A proline in a surface loop of NusG, a transcription termination/antitermination protein from Bacillota, marks the site considered here. Beside it runs a helix bearing leucines and a tyrosine, with lysines and glutamates nearby. A 72-residue minibinder faces this surface with its second and third helices. All structures and binding outcomes described here are computed predictions, and none comes from an experiment.

Target sequence: MHWYALFVEAGKEELVQTLINKYIDEPTVRTLVPKRKICEKRKGKYFHIDKPLFPGYVLIHTQMNTTIYYKLKEIPKYYRLLNMYNNKETNNQINTRVVHDTEQKHPEPTYLFSEISDNEMSLVLQLLGDEQVIDYSRVYFINSKVIVQSGPLKGKEGIIKKVNKHKKRVKILLNFMGNEIAMDVGIELLSSREYIDPTGP

Starting design: NKELMKKFEQLLKDFQNLGPGGDLDPLEKRLEELLKEFREEEKNMTPEEKKEIDAVIKKVIKIYFEKAKQRQ

Predicted structure:
Amino acid sequence: MHWYALFVEAGKEELVQTLINKYIDEPTVRTLVPKRKICEKRKGKYFHIDKPLFPGYVLIHTQMNTTIYYKLKEIPKYYRLLNMYNNKETNNQINTRVVHDTEQKHPEPTYLFSEISDNEMSLVLQLLGDEQVIDYSRVYFINSKVIVQSGPLKGKEGIIKKVNKHKKRVKILLNFMGNEIAMDVGIELLSSREYIDPTGP
Amino acid sequence: NKELMKKFEQLLKDFQNLGPGGDLDPLEKRLEELLKEFREEEKNMTPEEKKEIDAVIKKVIKIYFEKAKQRQ
């Protein structure tokens, strides 16, 4: 069982997720469209919205095989399964996959699918918890240093690169398919009267 | 929810009546919207209501795949 990234039309991630869940009745196939909660101000009002962590991608947890691979290709708005780029050791095998007709009457594809690394997925799943959305973390400041009181960023302060108090968000760094990606996640600012010092008795 | 069921049934008919040169995009947008509505209302449905609507949804999805494949 491994995690894979499906490249899909941006803005259609949840549609594709639902189509997979309704069309592919394999009990080993699970889908995830991870999101982050953000507070936005529009025309003087605050809105809490969910944005995709990885626009244009649906994450799938399965034991990949040719049956699942070809069923995924039937789904509208699906573009491809990401492979090759994140695994240099398999590139040679994948690069030879397209020339079966001249050698044999064996139509089996030789593609190897690039898995999302367990380390990359572990951090994403920890931030999500039991949800599909990274919820707000409750934070306060001591000497201009951000302290996470509670929430998804608790114990993960090292990935926080910038704080925007005015917009109630922080910029974090994640690795995805071998690339470092910066993104905003929402926070809830605690006043001095609201926080509890975690190092206290 | 009888209202949501009627919306899916009408969408099924509209997909079935879509000719080979017809524009798929409006029906696709309606499907997406109804699926979001179903997800929100699912918590308030009996198991029997869920099963009935799910059967219609699967029919709509099946014909959507067929129409989308024709337009590759």

Each variant is built on the best design so far and compared with it. Its mutations carry forward only if it ranks higher.

The binder mutation F65Y ranks far lower than the starting design. F65, on helix 3, rests against target L19, Y23, I75 and P76, whereas the tyrosine variant cannot be placed reliably on the target. The added hydroxyl may lack room or a polar partner in this largely nonpolar patch.

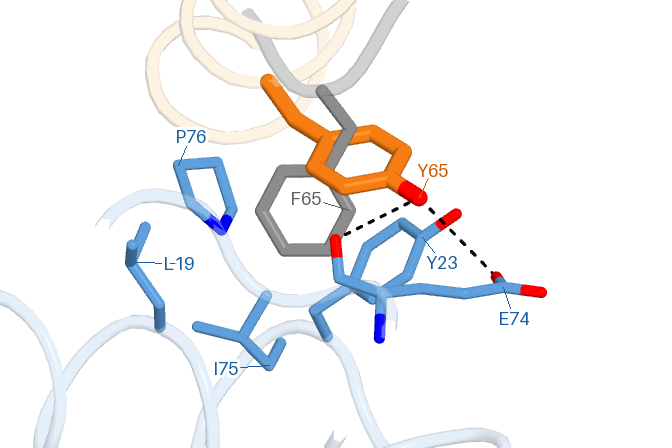
F65Y is shown with the old side chain in gray, the new one in orange, and target L19, Y23, E74, I75 and P76 in blue. Each close-up shows one of several predicted models, with close polar atoms joined by dashes; the text counts only contacts that most of the models share.

K58D, on helix 3, is predicted to impair binding. The lysine only grazes target K22, while aspartate forms a salt bridge with it, and binder K69 gains another with target E74. These apparently favorable contacts do not explain the result.

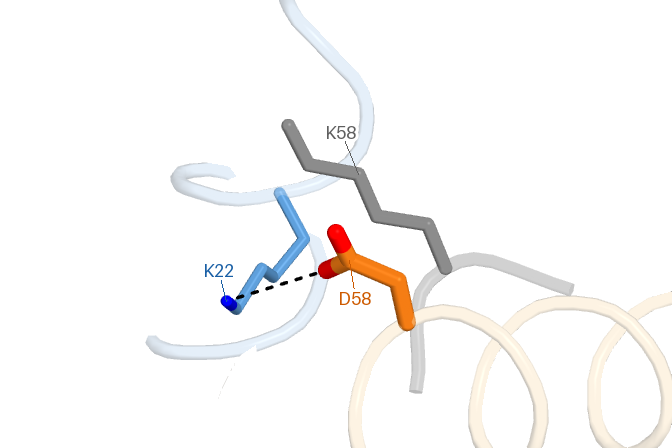
K58D is shown beside target K22.

On helix 2, E32M underperforms badly in silico. Glutamate lies against target K12 and pairs with its charge, but methionine merely brushes target L15. Losing the charge pair is a likely cause.

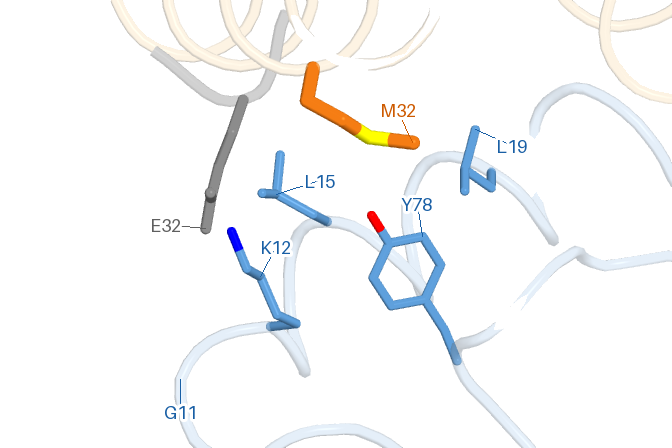
E32M is shown with target G11, K12, L15, L19 and Y78.

The A68K variant ranks lower. Both side chains meet target P76 from helix 3, and the variant adds contacts elsewhere, including a salt bridge from binder K69 to target E74. The contacts leave the decline unexplained, although a small nonpolar group may suit the proline ring better.

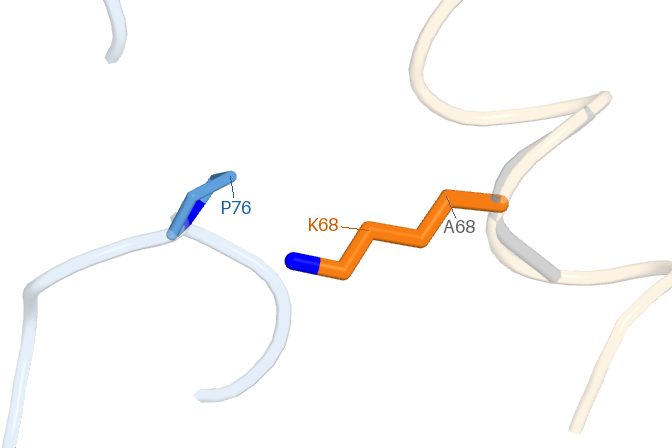
A68K appears beside target P76, with the old binder laid onto the new pose.

Y64H gives a much poorer predicted binder. The tyrosine on helix 3 spans target L19 and P76, and with histidine no dependable binding arrangement emerges. The smaller, more polar ring probably covers these residues less well.

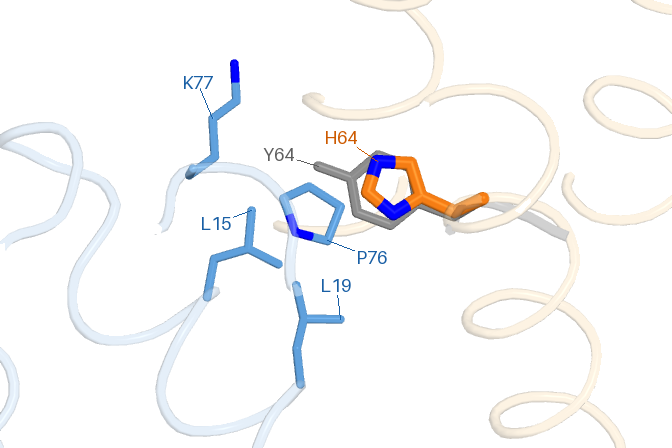
Y64H is overlaid on the earlier design's pose, near target L15, L19, P76 and K77.

Together, the helix 2 mutations E28D+L35H+R39K rank far lower. D28 keeps the salt bridge to target K77 and adds a hydrogen bond to target Y78. H35 retains leucine's contact with target T18, hydrogen-bonds to it and reaches target E14 and L15, while K39 loses arginine's salt bridge to E14. That loss or partial burial of the polar histidine could be costly, but the effects cannot be separated.

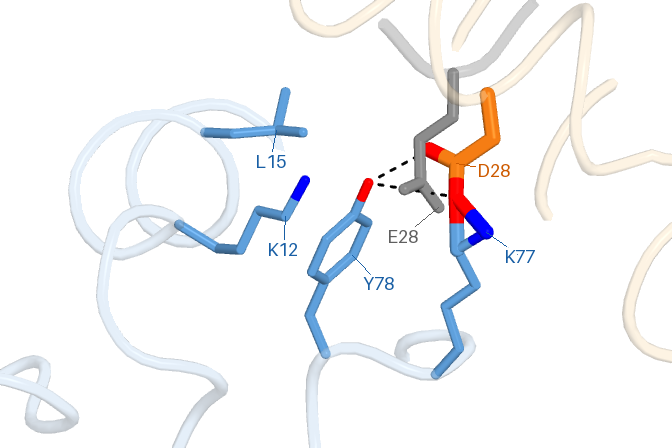
E28D is shown with target K12, L15, K77 and Y78.

I57Q, on helix 3, is predicted to improve binding. Isoleucine scarcely reaches target K22, whereas glutamine forms a hydrogen bond with it. An amide oxygen plausibly suits the lysine's charged tip better than a hydrocarbon does. This variant becomes the best design so far.

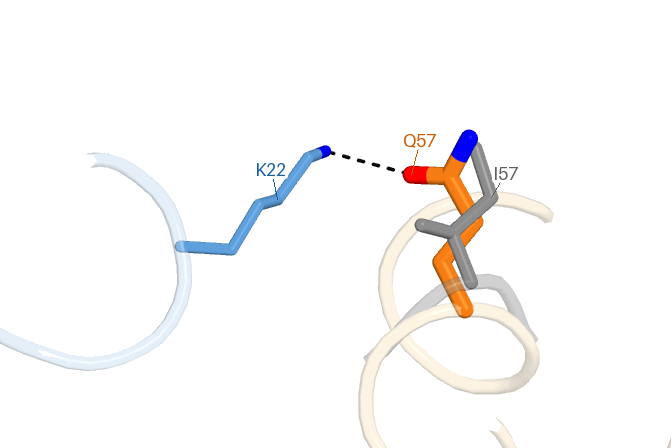
I57Q is shown beside target K22.

With L35I+V56I+F65M, the ranking is essentially unchanged. I35 still meets target T18, and position 56 makes no lasting target contact either way. M65 gives up target L19 but keeps Y23, E74, I75 and P76. Elsewhere, binder Q57 loses its hydrogen bond, and binder R39 gains one to target Q17 while approaching the like charge of target K35. Gains and losses may cancel, and the mutations are not kept.

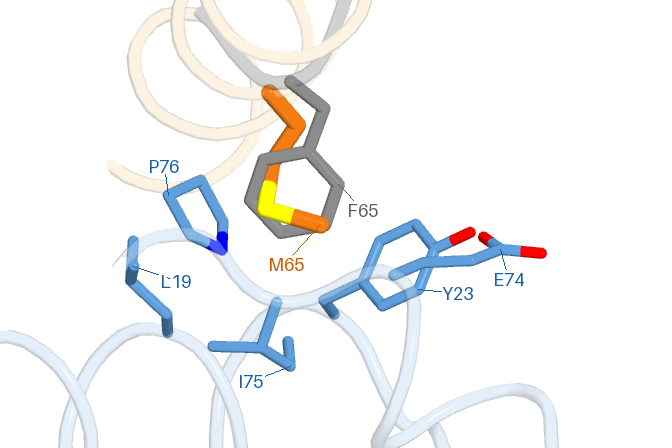
F65M is shown with target L19, Y23, E74, I75 and P76.

Y64L is predicted to impair binding severely. Leucine keeps the contact with target P76 but not L19, and binder E28 loses its contacts with target K12 and L15. Taken with the histidine result, this suggests that position 64 needs the reach and broad face of a large aromatic ring.

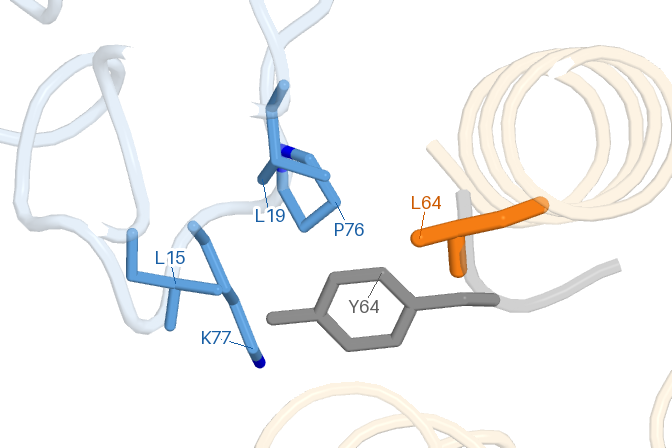
Y64L is shown with target L15, L19, P76 and K77.

The combination E32Y+F38Y+I61V falls far lower in the ranking. Y32 trades the salt bridge with target K12 for a hydrogen bond and packing with target E14. Position 38 stays at the fringe of target K22, and the shorter V61 keeps K22 but loses target L19. Either lost contact could matter, and neither is tested alone here.

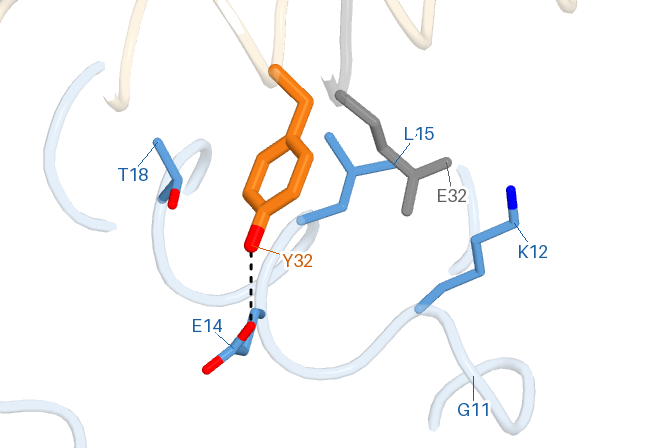
E32Y is shown with target G11, K12, E14, L15 and T18.

D54A underperforms in silico. Alanine removes a salt bridge from helix 3 to target K22, and binder F65 also loses touch with target E74. A negative charge near K22 seems useful from position 54, although it does not help from position 58.

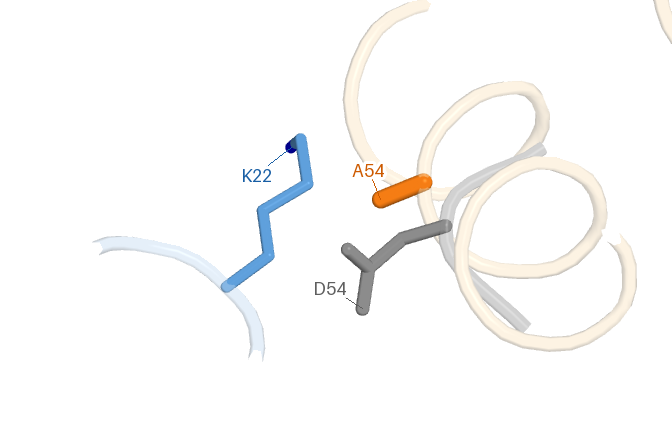
D54A is shown beside target K22.

K36R+R39K+K62L outperforms the best design so far in silico. On helix 2, R36 comes just within reach of target E14, while K39 gives up arginine's salt bridge to E14 and hydrogen bond to target T18. On helix 3, L62 settles against target Y23, where lysine had no persistent contact. This added nonpolar packing may outweigh the losses, but no mutation can be credited individually. All three carry forward alongside I57Q.

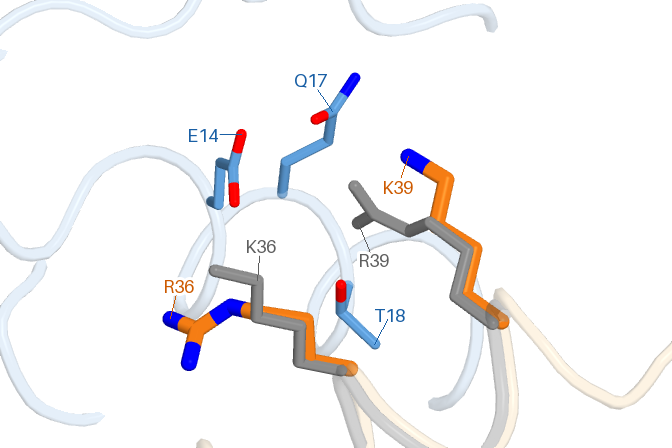
R39K and K36R are shown with target E14, Q17 and T18.

I61A makes a far poorer predicted binder. Isoleucine lies against target L19 and K22 from the middle of helix 3, and the alanine variant has no well-defined placement on the target. Trimming the side chain probably leaves a gap in the interface.

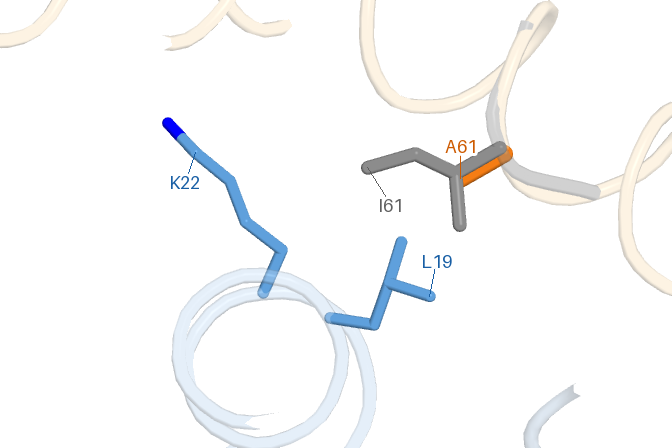
I61A is overlaid on the earlier design's pose, near target L19 and K22.

On its own, F65M ranks about level with the best design so far and is not kept. Methionine again lets go of target L19 while holding Y23, E74, I75 and P76. A flexible nonpolar chain can apparently stand in for the ring.

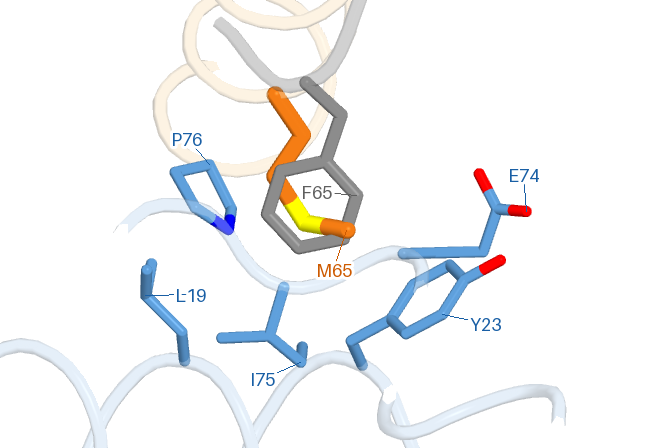
F65M is shown among target L19, Y23, E74, I75 and P76.

F15L+V56I+I61A underperforms by a wide margin in silico. Position 15, on helix 1, and position 56 have no stable target contact before or after. A61 only skims target L19, K22 and Y23, while binder Q57 and K58 gain packing against K22. I61A is the likeliest cause, given its effect alone.

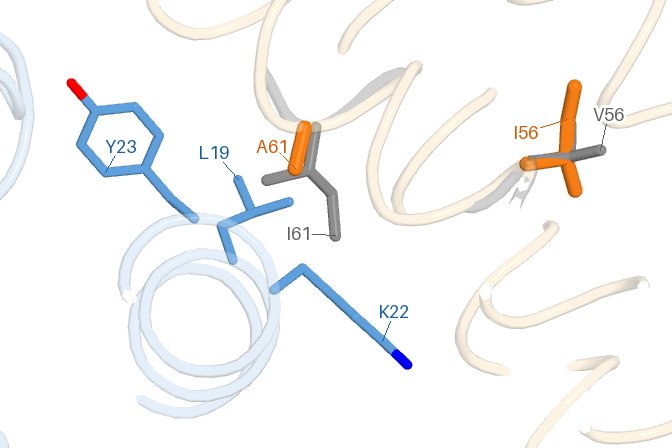
I61A and V56I appear with target L19, K22 and Y23, with the old binder laid onto the new pose.

F65W ranks much lower. Tryptophan loses target L19 and keeps Y23, E74, I75 and P76, while binder L31 and Y64 gain contact with target L15. Methionine loses L19 without penalty, so that loss alone is no explanation. More plausibly, tryptophan and tyrosine are both too bulky or too polar for this patch.

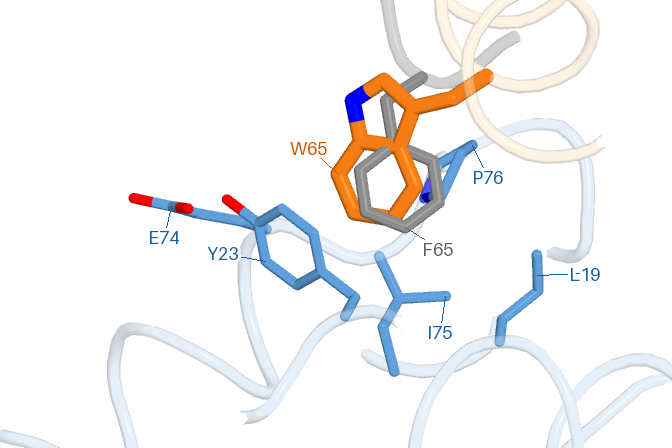
F65W is shown with target L19, Y23, E74, I75 and P76.

L31F, on helix 2, leaves predicted binding about the same. Phenylalanine reaches target L19, whereas leucine has no consistent target contact. The gain may add little because binder I61, Y64 and F65 already cover L19, and the mutation is not kept.

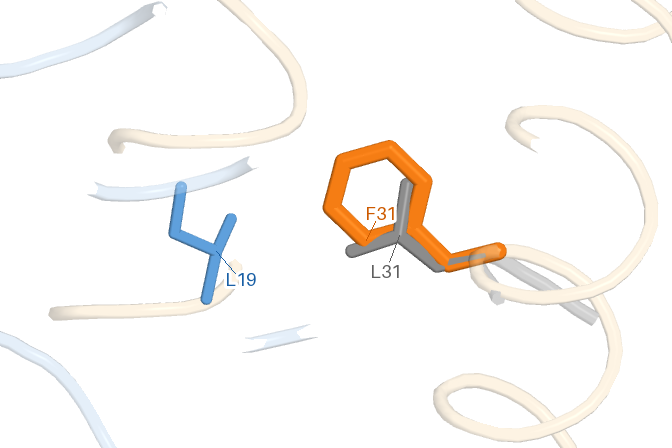
L31F is shown beside target L19.

The best design overall carries K36R+R39K+I57Q+K62L. It ranks far higher than the starting design, and its interface is predicted with confidence.

Final design: NKELMKKFEQLLKDFQNLGPGGDLDPLEKRLEELLREFKEEEKNMTPEEKKEIDAVQKKVILIYFEKAKQRQ

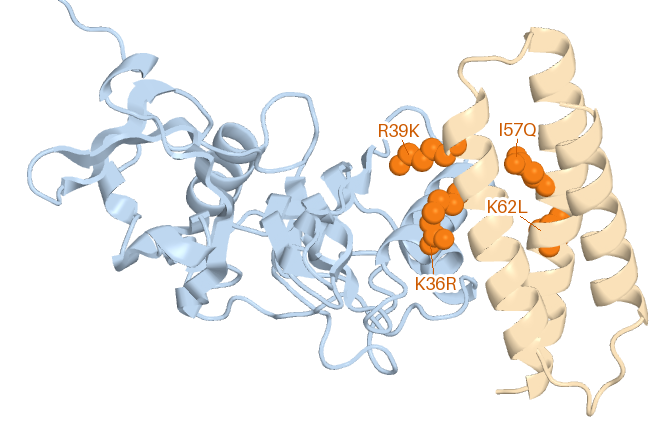
The final complex is shown with the target in pale blue, the binder in pale orange, and side chains that differ from the start as orange spheres.

The predictions favor a closely fitted nonpolar face on binder helix 3, laid over target L19, Y23, I75 and P76. It calls for the bulk of isoleucine at position 61, a large aromatic ring such as tyrosine at 64, phenylalanine or methionine at 65, and alanine rather than lysine at 68. Leucine at 62 extends this face over target Y23, although its benefit is seen only in combination.

Around that core, the predictions favor polar partners for the target's lysines: binder E28 and E32 for target K77 and K12, and binder D54 and Q57 for target K22. Binder L35 supplies nonpolar contact with target T18, while the salt bridge to target E14 appears dispensable. The changes to avoid are shrinking position 61 or 64, placing tyrosine or tryptophan at 65, removing the acid at 32 or 54, and introducing aspartate at 58.